# Side-chain choices in a minibinder for a Campylobacter DNA-binding protein

Target, a DNA-binding protein from Campylobacter (possibly a single domain): MNNEIYFEKTLQSLERQFPKRYSLNRKETASVLGIAVSTLDIRIKEGRDVPTYQKIGSAKNSRLIFTLVSIAEYLTNARQKIC

Starting minibinder, 72 residues: SSILRSIQSYLRRAKRALRENEALYAAGKAQEENPYGKTAAEQIQILRNLIKQLDQLIAQQEAADAEAAANQ

Backbone model:
């Protein structure tokens, strides 16, 4: 399956799993990636092997947000590394 | 292509959602949380970034389609 088709199907799958959502939080993202939240946090701190993300909220209570597009792109690229 | 149409459909939904959240913001409800814990202000930030991502993907797919057609 080429990357564009895999991306489209992955994005559609995420939309079905999270209806009417456009982004996931840190915990939901770790679950979708199949890793522990602590593993995701380590990768974020090291700046490697994570979907692109944005910070939202106040400076004191900022949260990490991952768009479904970012997650689908990450999963598409991760497929290439495994295969 | 069907991939391009799918991305364009998702973009249209995202733009509609953006307009809805901008209306909430303009109505003074910018900080009221939706059932998923996001305020209208936060959704506007998320949706603007998402729309930018989708615009980039559409441009990339259109360029790839044009390149493929030029090589026929």
């Amino acid at each position: 399956m080429n990357n564009e088709i895999y991306f489209e199907k992955t994005l559609q799958s995420l939309e079905r799993q999270f209806p009417k959502r456009y982004s996931l939080n840190r915990k939901e993202t770790a679950s979708v990636l199949g890793i522990a939240v602590s593993t995701l946090d380590i990768r974020i701190k090291e700046g490697r092997d994570v979907p692109t993300y944005q910070k939202i909220g106040s400076a004191k209570n900022s949260r990490l947000i991952f768009t479904l597009v970012s997650i689908a792109e990450y999963l598409t690229n991760a497929r290439q590394k495994i295969c | 292509s069907s991939i391009l149409r799918s991305i364009q459909s998702y973009l249209r939904r995202a733009k509609r959602a953006l307009r809805e959240n901008e209306a909430l913001y303009a109505a003074g409800k910018a900080q009221e949380e939706n059932p998923y814990g996001k305020t209208a202000a936060e959704q506007i930030q998320i949706l603007r970034n998402l729309i930018k991502q989708l615009d980039q993907l559409i441009a990339q797919q259109e360029a790839a389609d044009a390149e493929a057609a030029a090589n026929q």

The site centered on the target's F7, L11, Y22, I56, I65 and V69, bordered by acidic E4, E8, E15 and E73 and basic R21 and R63. The binder covered it with two helices and their connecting loop. All structures and binding outcomes here were predicted from models, and none was measured.

Each mutant was made from, and compared with, the best design so far, called the reference. Mutations always refer to the binder.

## The acidic borders

The mutation I3L altered a helix 1 residue that lay against the target's E4 and I5. Predicted binding was stronger, and the mutant became the reference. L3 touched target residues E4, F7 and E8, while the binder's S2 gained a hydrogen bond to that same E8. Branching farther from the backbone probably helped leucine reach the aromatic ring.

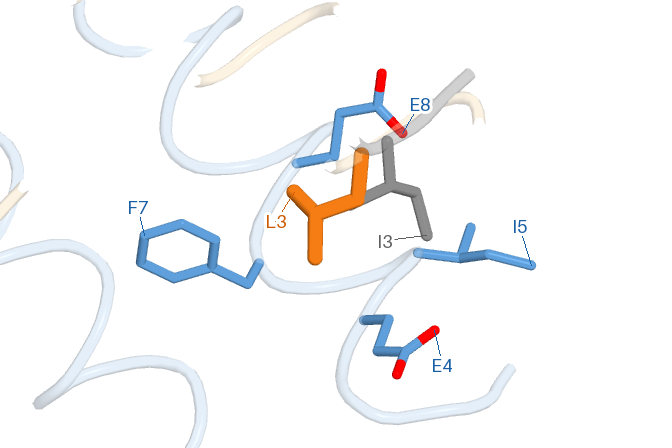
I3L beside target E4, I5, F7 and E8, with the old side chain gray, the new one orange and target residues blue. Only one of the repeated predictions is pictured each time, with dashes for its possible hydrogen bonds; the discussion ignores those that don't recur across predictions.

On helix 2, Q56R replaced a glutamine with no lasting target contact. The mutant was predicted to bind better and was carried forward. R56 formed a salt bridge with the target's E73, suggesting that its length and positive charge recruited a new partner.

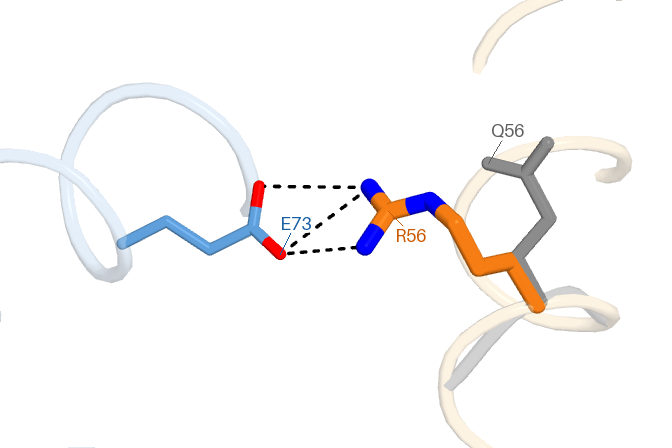
Q56R with target E73.

S6K put lysine in place of a serine that touched and hydrogen-bonded to the target's E8. Predicted binding was about the same, so the reference stood. K6 made a salt bridge with that glutamate, apparently trading one polar interaction for another of similar worth.

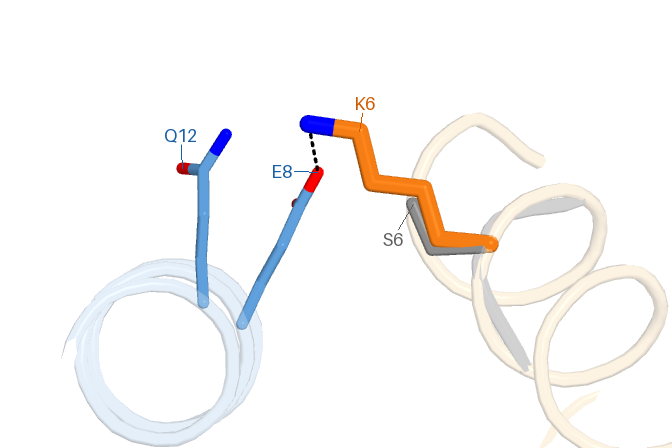
S6K near target E8 and Q12.

## The central surface and its edges

A14I enlarged a helix 1 alanine that only grazed the target's Y22. The mutation was expected to hurt and was dropped. I14 pressed against the tyrosine, and the binder shifted. Its N-terminal end gained contacts with target N3 and F7, but binder S2 lost its hydrogen bond and binder Y10 left target E15 and Y22. The added bulk seems to have displaced the helix.

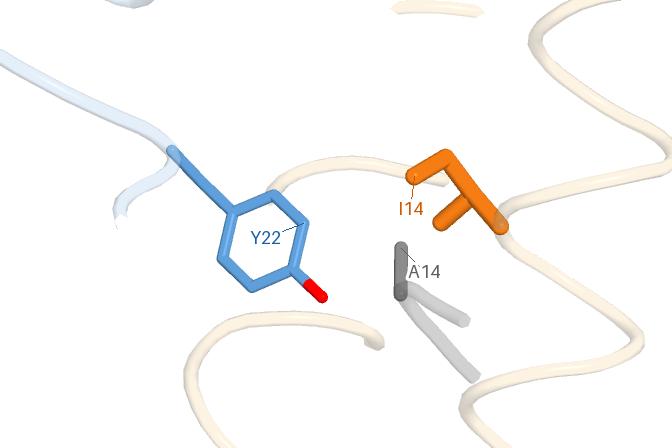
A14I beside target Y22.

I46H changed a helix 2 isoleucine that rested on the target's strand residues I56 and I65. Predicted binding was far weaker, and isoleucine stayed. The mutant could not be placed reliably on the target, but a polar ring plausibly suited this aliphatic patch poorly.

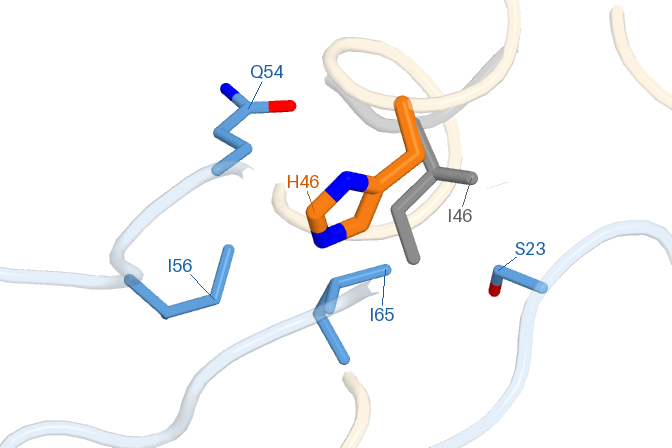
I46H among target S23, Q54, I56 and I65.

S2N replaced the serine that had come to hydrogen-bond with the target's E8. It was predicted to be harmless but offered no gain, leaving the reference unchanged. N2 only brushed the glutamate, so that bond probably contributed little.

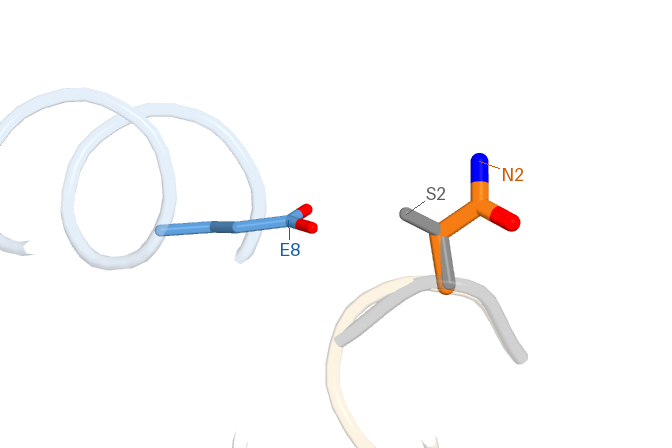
S2N near target E8.

L47R and Q61S came together on helix 2, where L47 had leaned on the target's Y22 and Q61 had hydrogen-bonded to the target's E4. The pair was predicted to be severely damaging and was discarded. No dependable arrangement of the complex emerged. Burying a charge may have been costly, although the effects of the two mutations could not be separated.

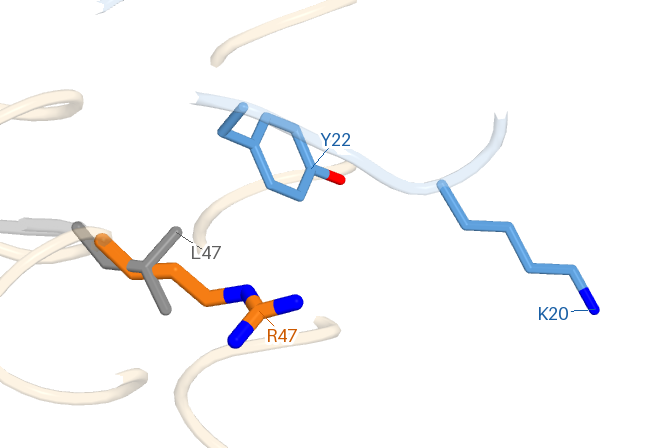
L47R with target K20 and Y22.

A14L placed leucine where alanine had lightly touched the target's Y22. This mutant was predicted to bind far worse, so alanine remained. Its placement was too uncertain to read contacts from. Together with A14I, the result suggested too little room for a large side chain, however it branched.

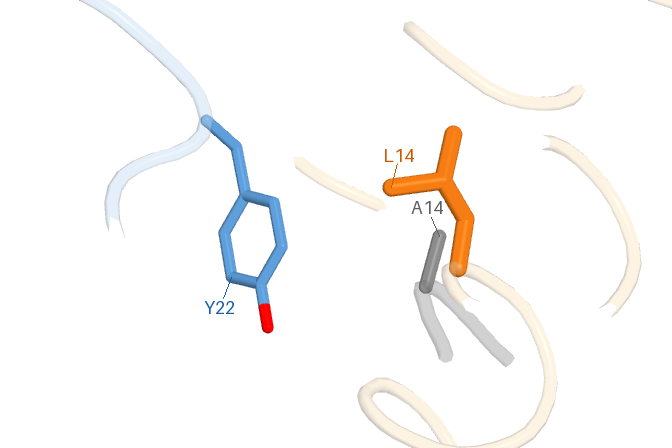
A14L beside target Y22.

## The charged rim

R56W exchanged the arginine paired with the target's E73 for tryptophan. Predicted binding was much weaker, and the reference kept arginine. W56 found no stable partner, and the binder's Q45 lost a backbone hydrogen bond to target Q54. Losing the salt bridge probably mattered, as a neutral ring could not replace it.

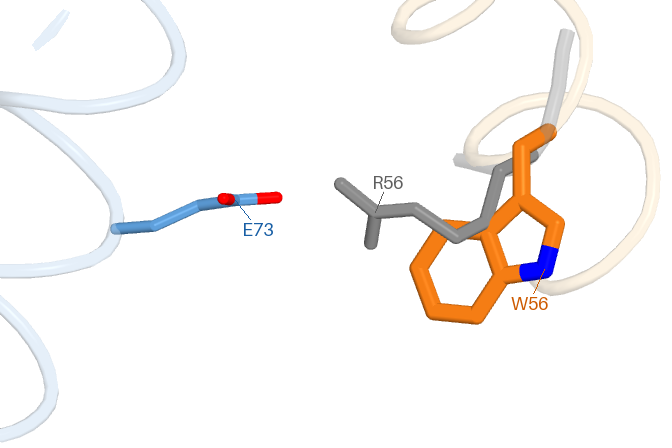
R56W with target E73.

The next mutant combined S6D and Q45R. S6 had hydrogen-bonded to target E8, while Q45 had touched target I56 and made a backbone hydrogen bond to target Q54. The combination was predicted to be harmful and was set aside. D6 gained a hydrogen bond to target Q12 but sat near the negative charge of E8. R45 still touched target I56 and bonded to the backbone of target K55. Repulsion between the acids was a plausible cause, though neither mutation was tried alone.

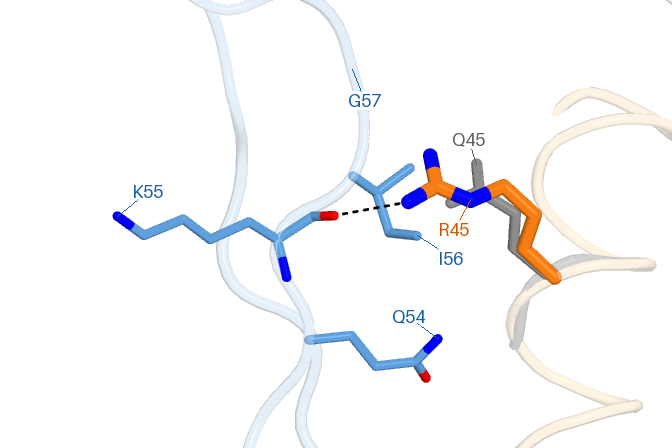
Q45R along target Q54, K55, I56 and G57.

R13I and R56K replaced arginines that formed salt bridges with the target's E15 and E73, respectively. Together they were expected to hurt greatly, and neither was kept. I13 merely skimmed target Y22, K56 held no steady contact, and the binder's Y10 lost its contact with Y22. The loss of both bridges likely contributed; in this mutant, lysine's charge did not preserve the pairing.

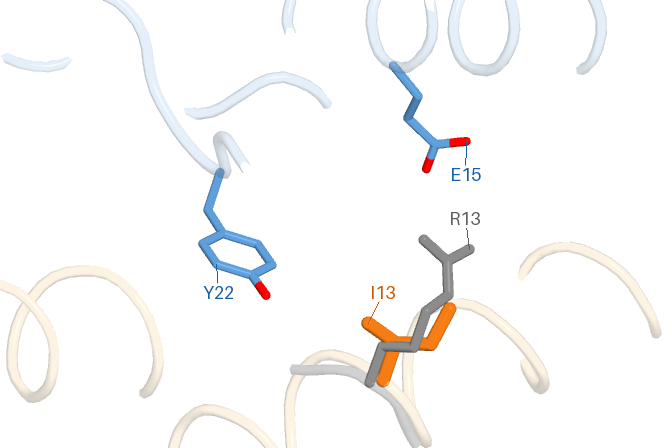
R13I near target E15 and Y22.

R13N was paired with L47R, changing the partner of target E15 and a leucine lying on target Y22. Predicted binding was far weaker, and the reference stood. The model gave no trustworthy binding geometry. Both mutants containing L47R had fared badly, but each carried another mutation that could share the blame.

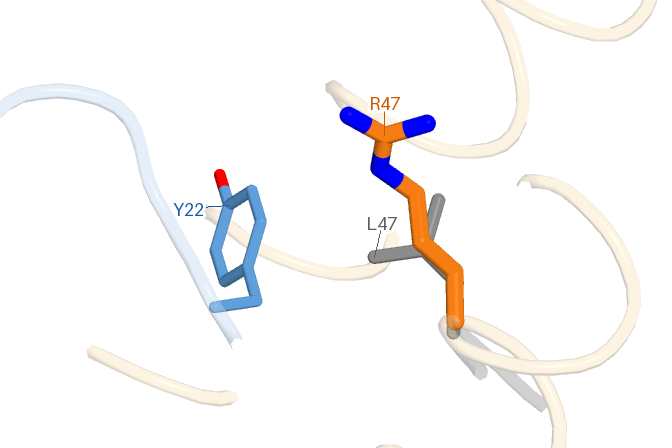
L47R, from the mutant also carrying R13N, beside target Y22.

R13L changed only the arginine bridging to the target's E15. It was predicted to be highly damaging, so arginine was retained. L13 made only glancing contact with target Y22, and the binder's Q45 lost its backbone bond to target Q54. This single mutation showed that position 13 mattered in its own right, most likely through its salt bridge.

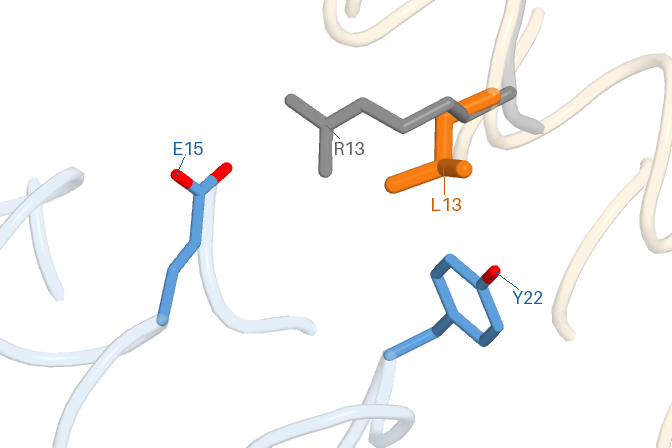
R13L near target E15 and Y22.

## The loop and the helix faces

I7L and K38L altered a helix 1 residue with no persistent target contact and a loop lysine close to the target's positively charged R21. The pair was predicted to be advantageous and became the reference. L7 brushed target F7, and L38 lightly touched target S23, I56, R63 and I65, while binder Q45 lost its backbone bond to target Q54. Relief of charge repulsion may explain the gain, but neither mutation could be credited alone.

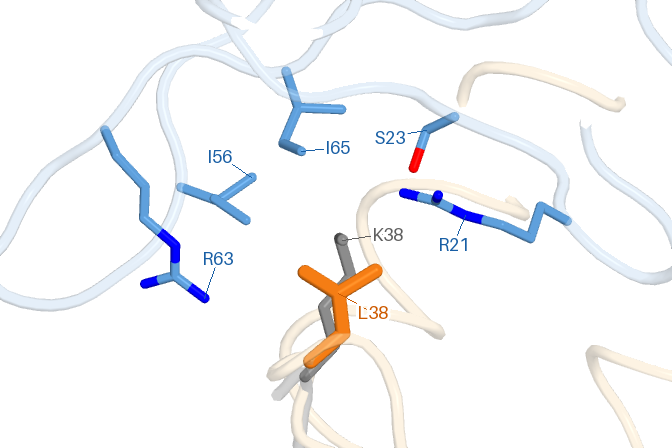
K38L among target R21, S23, I56, R63 and I65.

L50P substituted proline for a helix 2 leucine seated on the target's Y22, T67 and V69. The mutant was predicted to bind much worse and was dropped. P50 kept the first two contacts but lost V69, as did the binder's Y10, and several other contacts rearranged. Proline is shorter and lacks a backbone amide hydrogen, so it probably both loosened the packing and strained the helix.

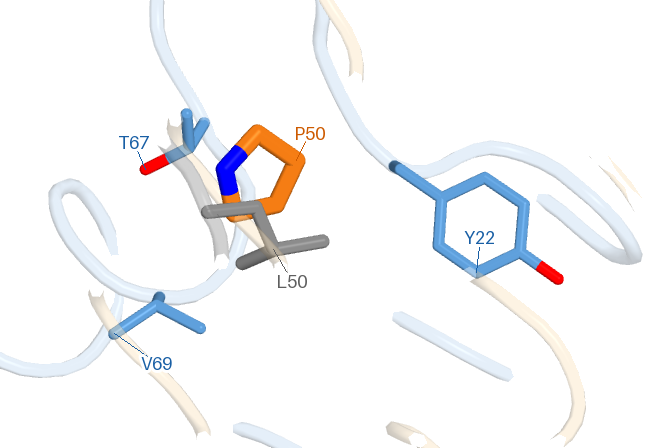
L50P with target Y22, T67 and V69.

Q45I replaced a glutamine that now only skirted the target's Q54, K55, I56 and G57. It was predicted to be tolerated without benefit, and the reference was unchanged. I45 retained just a faint contact with target Q54, consistent with a peripheral position.

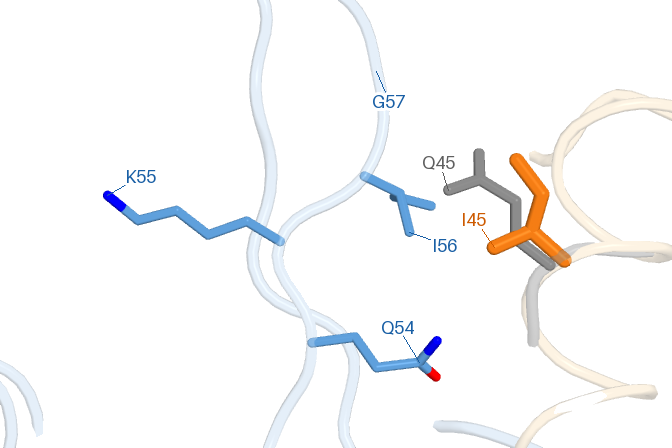
Q45I along target Q54, K55, I56 and G57.

Y10W enlarged the helix 1 aromatic residue that lay across the target's L11, E15, Y22 and V69. Predicted binding hardly changed, so tyrosine stayed. W10 kept the first three contacts and reached target L68 instead of V69. The binder's L54 picked up target V69, while its S6 let go of target E8. These gains and losses may have balanced out.

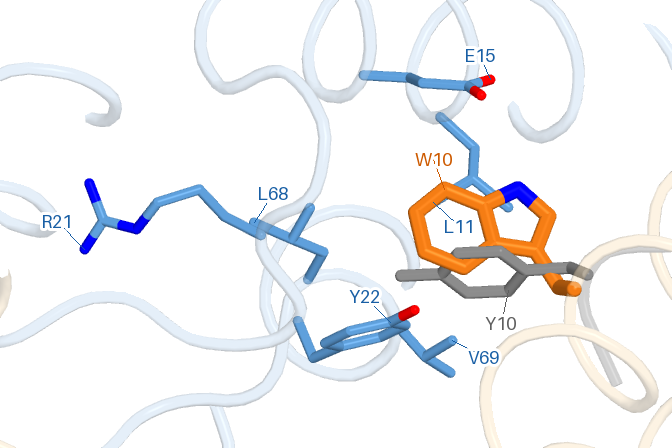
Y10W among target L11, E15, R21, Y22, L68 and V69.

## The whole interface

The best design carried I3L, I7L, K38L and Q56R, and was predicted to bind far better than the starting minibinder.

Final sequence: SSLLRSLQSYLRRAKRALRENEALYAAGKAQEENPYGLTAAEQIQILRNLIKQLDRLIAQQEAADAEAAANQ

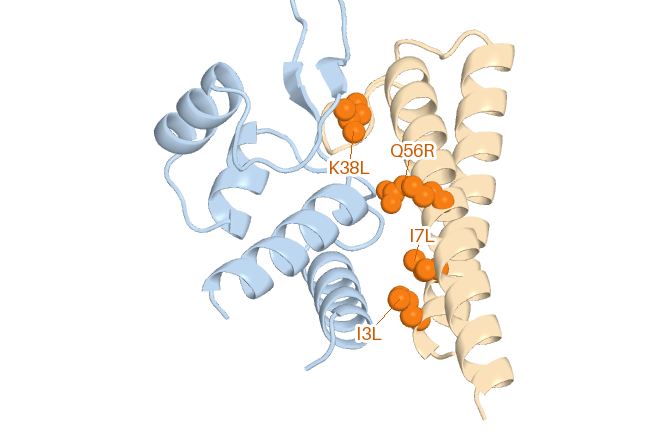
The final complex, with the target pale blue, the binder pale orange and side chains differing from the start as orange spheres.

The predictions favor a nonpolar center, with binder I46 on target I56 and I65, binder L50 on target Y22, T67 and V69, and probably binder L47 on Y22. They accept tyrosine or tryptophan at binder position 10, prefer a small residue at 14, and favor leucine over isoleucine at 3, beside target F7.

Around that center, they favor arginines at binder positions 13 and 56, facing target E15 and E73. Leucines at binder positions 7 and 38 are favored as a pair, while 2, 6 and 45 allow some variation.

The predictions argue against bulk at position 14, histidine at 46, proline at 50 and hydrophobic replacements for either arginine. Less firmly, since the evidence comes from paired mutations, they also discourage a charge at 47 and like charges beside the target's E8 or R21.